Side-chain replacements in a minibinder for a Cucurbita S-protein homolog

A tryptophan on a beta strand, with phenylalanines and lysines nearby, marks the site considered here on the target, an S-protein homolog from Cucurbita. The binder is a helical protein of 94 residues. All structures and outcomes are computed predictions, not measurements, and real binding may differ.

Target sequence: MIRNVAALLLVTVGLSLVEAQLEFESEKTNVQPISKYFIHLVNDLSIPDMTVHCKSVDNDLGIYHSLKLGDDYQFNFAYNFLKPTVYWCKVDKPNAYIFFQCFWPEKNSTWLRDRCRNGDVGTCTWKFKDGGIYLRNNAANTDELVHTWINM

Starting binder sequence: SKEILRLIDKSEEVIEEILKKTDDPIIRILAEMAQYILLRVRDGKLPATVDELKEMLRILREMREAVAAGETDEAKIKRIINKLGSIMTKIWNQ

Every replacement is made in the binder. Each candidate is built from and compared with the working design, meaning the best so far.

1. Binder Glu32, in helix 2, rests against target Trp88. Is p.Glu32Ile worth pursuing for binding? No, it is predicted to bind worse and is set aside. Isoleucine still meets Trp88, and binder Trp92 gains contact with target Lys90, so the contacts do not explain the decline.

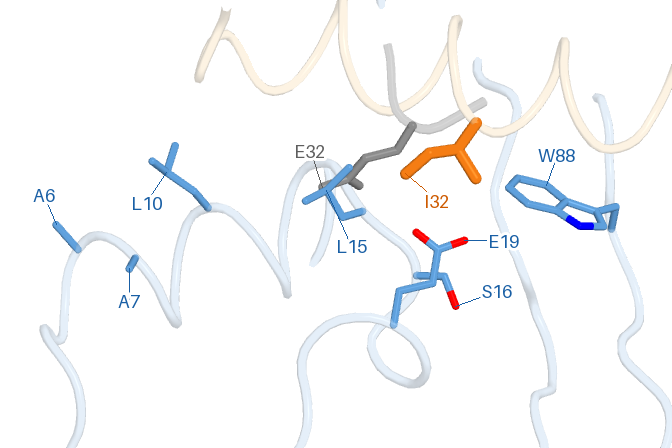
Close-up of p.Glu32Ile, with the old side chain gray, the new one orange and target residues, including Trp88, Leu10 and Leu15, blue. Here and below, any dashes link polar atoms that lie close in one sampled model; some don't hold up in repeat predictions, and the text doesn't count them.

2. Binder Trp92, in helix 4, lies against target His53, Lys55, Trp88 and Phe99. It hydrogen-bonds to the His53 backbone and, through its own backbone, to Lys55. What does p.Trp92Glu mean for binding? Predicted binding is greatly reduced, so tryptophan stays. The candidate cannot be placed reliably on the target, probably because a smaller, charged side chain cannot fill the space of the broad indole ring.

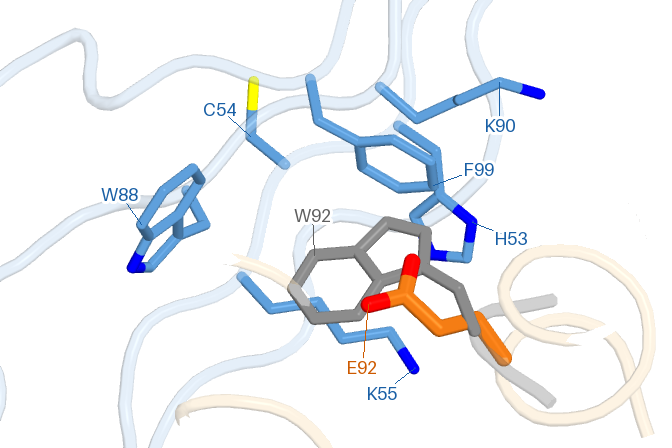
The p.Trp92Glu candidate laid onto the earlier design's pose, with target His53, Lys55, Trp88, Lys90 and Phe99.

3. Binder Thr89, in helix 4, touches target Lys90 and hydrogen-bonds to it. Does p.Thr89Met sacrifice binding strength? Yes, much of the predicted strength is lost, and threonine is kept. No dependable bound arrangement emerges. Methionine is longer and lacks a hydroxyl group, so crowding, loss of the hydrogen bond or both may be responsible.

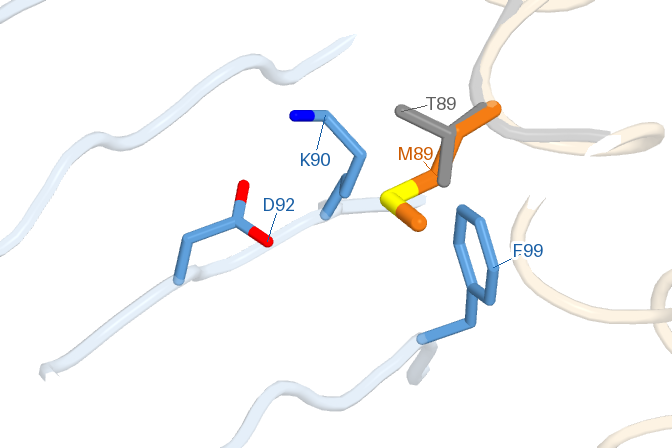
The p.Thr89Met replacement beside target Lys90, Asp92 and Phe99.

4. Binder Gly85, in helix 4, only grazes target Tyr97 and Phe99. Does p.Gly85Leu improve binding to the target? No, it makes modelled binding far worse and is dropped. The binder's position becomes uncertain. A plausible reading is that the helix passes too close to these aromatic rings to leave room for leucine.

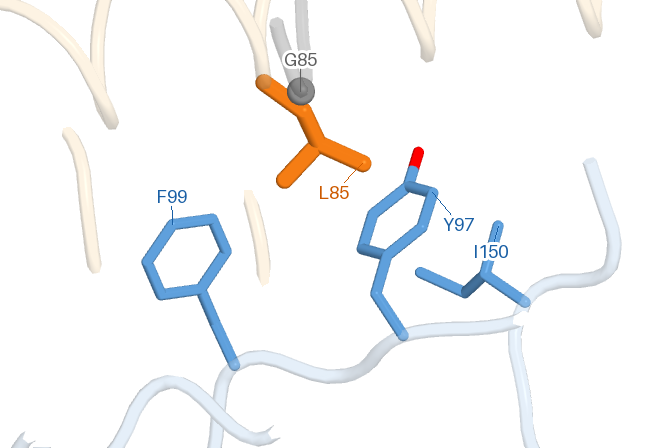
The p.Gly85Leu replacement with target Tyr97, Phe99 and Ile150.

5. Binder Leu30, in helix 2, sits against target Ile150. Does p.Leu30Phe strengthen or weaken the complex? It is predicted to weaken it greatly, so leucine remains. Phenylalanine keeps the Ile150 contact and reaches target Tyr97, but binder Ile29 parts from target Trp88 and Phe100, and binder Lys78 from target Met152. The larger ring seems to make its new contact at the expense of the surrounding fit.

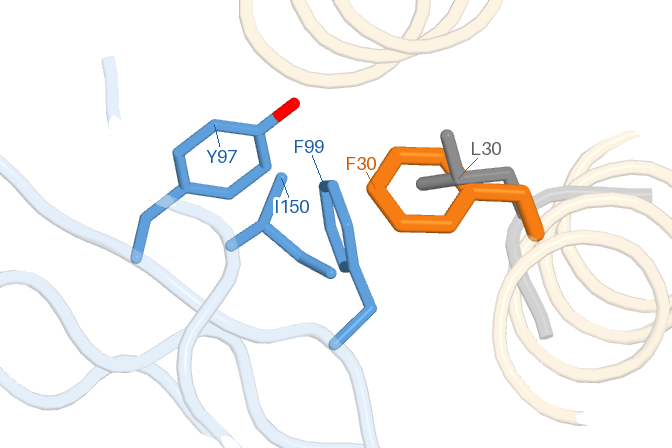
The p.Leu30Phe replacement with target Tyr97, Phe99 and Ile150.

6. Binder Met33, in helix 2, contacts target Trp88 and Phe99. Does the p.Met33Ala candidate bind less or more avidly than the working design? Far more avidly, by prediction, and it becomes the working design. Alanine touches the same rings, while binder Trp92 now also meets target Lys90. The small, helix-favoring side chain probably lets the binder settle more comfortably onto this aromatic surface.

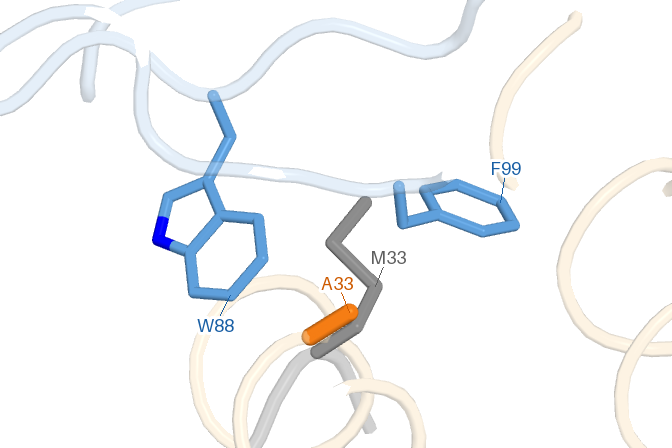
The p.Met33Ala replacement beside target Trp88 and Phe99.

7. Binder Tyr36, in helix 2, lies against target Ser56, Val57 and Trp88 and hydrogen-bonds to the target backbone at Lys55, Ser56 and Val57. Is p.Tyr36Ile worth pursuing? No, it is expected to bind far worse, and tyrosine stays. Isoleucine retains only the Trp88 contact. It apparently lacks both the reach and the hydroxyl group needed to engage the target loop.

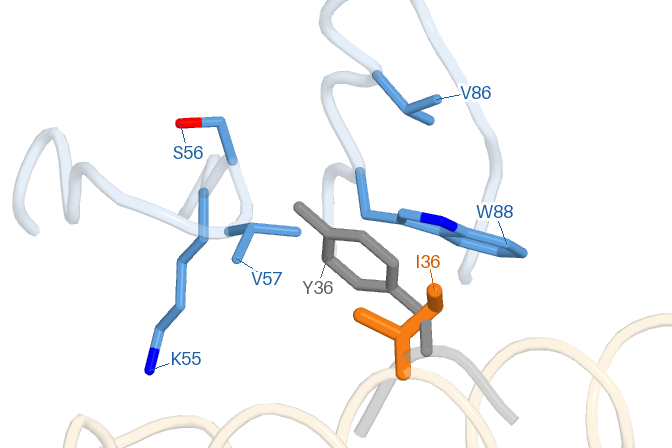
The p.Tyr36Ile replacement with target Lys55, Ser56, Val57, Val86 and Trp88.

8. Binder Met88, in helix 4, leans on target Phe99. What is the consequence of p.Met88Leu for binding? Computed binding is essentially unaltered, and the working design keeps methionine. Leucine meets the same ring, which suggests that either hydrophobic side chain can cover this spot.

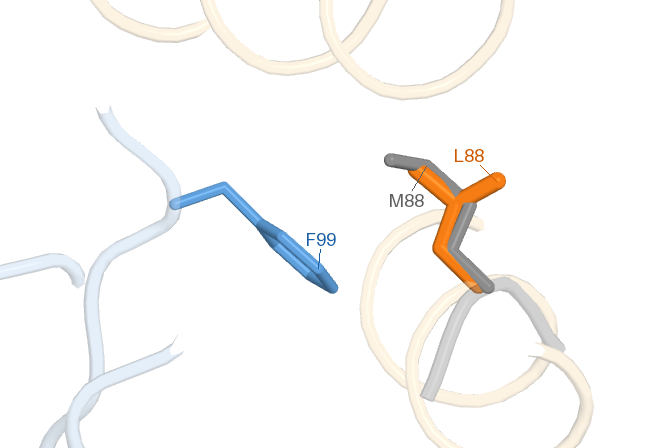
The p.Met88Leu replacement beside target Phe99.

9. Binder Asn93, in helix 4, hydrogen-bonds to target His53 in the starting design but only brushes it in the working design. Does p.Asn93Gln cost binding strength? No, predicted strength is roughly preserved, though with no clear gain the replacement is not adopted. Glutamine is just as marginal against His53, so the length of this amide seems to matter little.

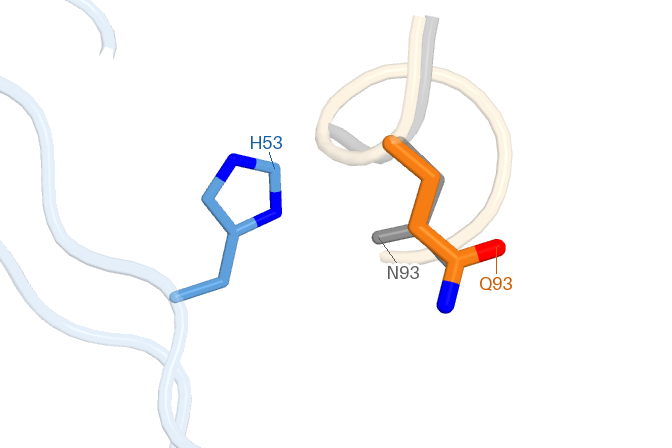
The p.Asn93Gln replacement beside target His53.

10. Binder Leu46, in a loop, makes only glancing contact with target Lys55. Does p.Leu46Gln improve binding? Yes, predicted binding improves, and Gln46 joins Ala33 in the working design. Glutamine forms a hydrogen bond to Lys55. Its amide oxygen can accept such a bond from a lysine, as leucine's side chain cannot, which likely accounts for the gain.

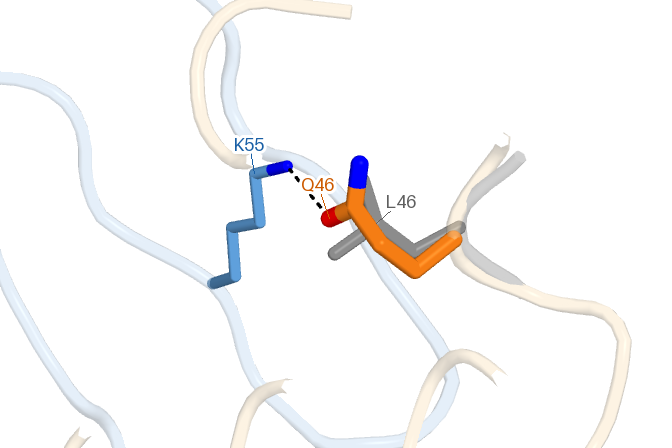
The p.Leu46Gln replacement beside target Lys55, with the old binder laid onto the new pose.

11. Binder Trp92 now nestles among target His53, Lys55, Trp88, Lys90 and Phe99, with its hydrogen bonds intact. Does p.Trp92Gln strengthen or weaken the complex? It weakens the modelled complex severely and is not kept. No trustworthy placement is found. Since neutral glutamine fares badly just as glutamate does, the missing ring is a likelier cause than charge.

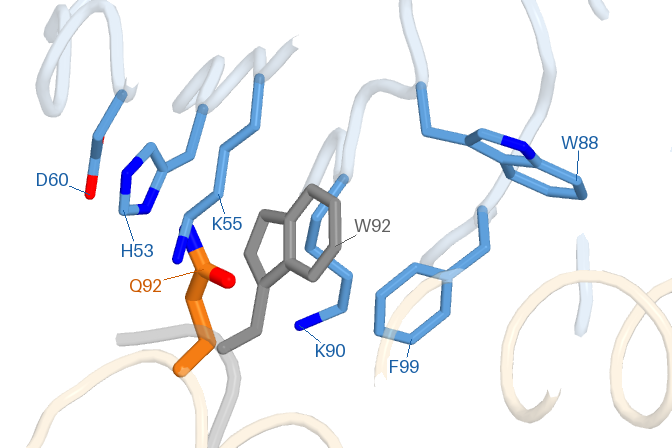
The p.Trp92Gln candidate laid onto the earlier design's pose, with target His53, Lys55, Trp88, Lys90 and Phe99.

12. Binder Glu16, in helix 1, scarcely reaches target Met1. Does the p.Glu16Gly candidate bind less or more avidly than the working design? About equally avidly in the prediction, so glutamate remains. Glycine makes no lasting contact with the target, and the position is probably too peripheral to contribute much.

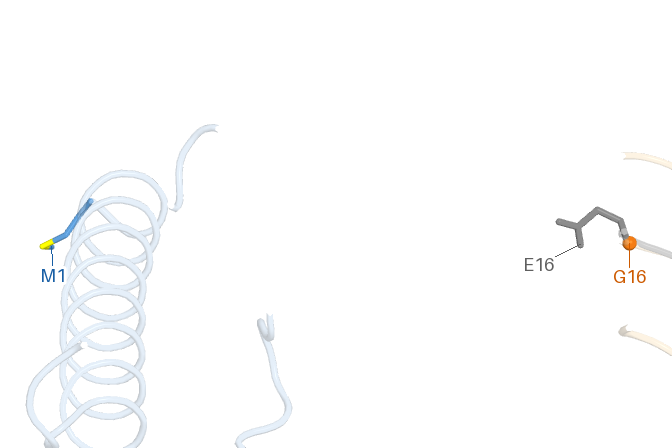
The p.Glu16Gly replacement with target Met1.

13. Binder Gln46 hydrogen-bonds to target Lys55 from its loop. Is p.Gln46Tyr worth pursuing? Not for binding, which is predicted to be about the same, so glutamine stays. Tyrosine lies against Lys55 without the hydrogen bond. Binder Lys45 gains contact with target Val57 and a salt bridge to target Asp58, and binder Lys78 hydrogen-bonds to the backbone of target Met152. Meanwhile binder Ile29 leaves target Trp88, and binder Tyr36 loses its contact with target Ser56 and a hydrogen bond to the backbone of target Val86. These gains and losses may cancel, implying that a hydrogen bond is not the only useful way to meet Lys55.

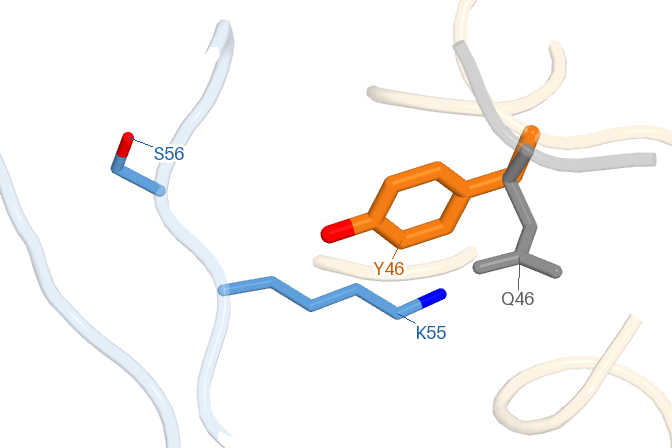
The p.Gln46Tyr replacement beside target Lys55 and Ser56.

14. Binder Gly85 just skims target Tyr97 in the working design. Does p.Gly85Ala improve binding? No, the computed effect is roughly neutral, and glycine is retained. Alanine settles against Tyr97, to which binder Asn82 now hydrogen-bonds. Binder Lys78 touches target Met152 and hydrogen-bonds to its backbone, while binder Trp92 loses contact with target Lys90. The gap seems to admit a methyl group, though not the bulk of leucine.

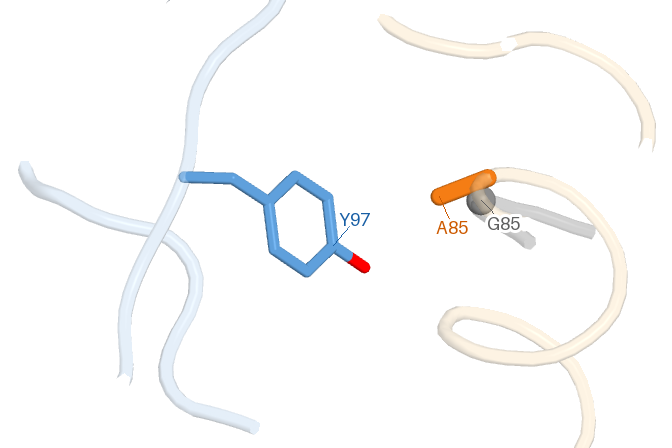
The p.Gly85Ala replacement beside target Tyr97.

15. Binder Ile29, in helix 2, fits among target Trp88, Ile98, Phe99, Phe100 and His147. Does p.Ile29Tyr sacrifice binding strength? Yes, predicted strength falls, and isoleucine stays. Tyrosine touches His147 and hydrogen-bonds to it but gives up the other contacts. The polar bond apparently cannot make up for the lost hydrophobic fit.

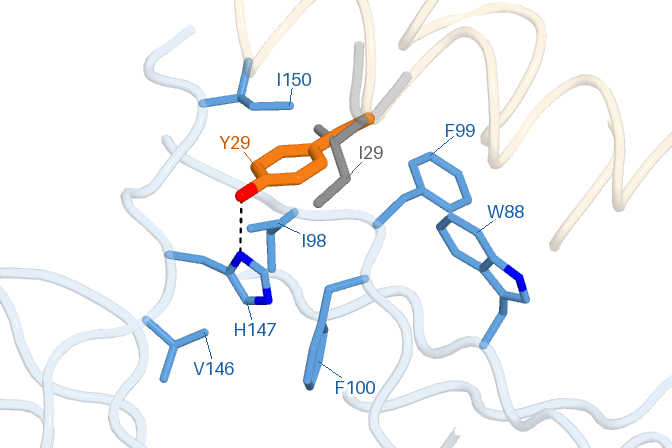
The p.Ile29Tyr replacement with target Trp88, Ile98, Phe99, Phe100 and His147.

The best design overall carries p.Met33Ala and p.Leu46Gln. It is predicted to bind far better than the starting design, and its interface is modelled with confidence.

Final binder sequence: SKEILRLIDKSEEVIEEILKKTDDPIIRILAEAAQYILLRVRDGKQPATVDELKEMLRILREMREAVAAGETDEAKIKRIINKLGSIMTKIWNQ

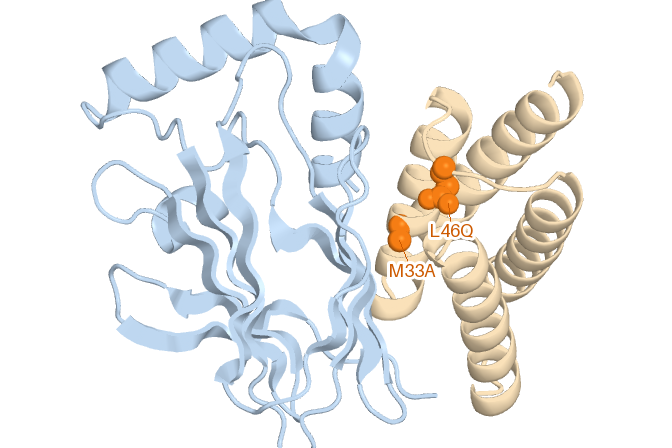
The whole final complex, with the target pale blue, the binder pale orange and the side chains that differ from the start as orange spheres.

The predictions favor a binder whose helices 2 and 4 fit closely over target Trp88 and Phe99. In helix 4, they favor the large aromatic Trp92 and the short, hydrogen-bonding Thr89, which faces target Lys90. In helix 2, they favor aliphatic Ile29 and Leu30 against hydrophobic target residues, a small Ala33 over the rings, and Tyr36 to reach the target backbone around Val57. Glutamate is preferred to isoleucine at binder position 32, for unclear reasons. At binder position 46, glutamine suits target Lys55 better than leucine does, and tyrosine serves about as well as glutamine.

Leucine at binder position 88, glutamine at 93, glycine at 16 and alanine at 85 are each tolerated without clear predicted benefit. The predictions disfavor bulky side chains at binder positions 33 and 85, the aromatic rings tried at 29 and 30, methionine at 89, and giving up the rings of Tyr36 or Trp92.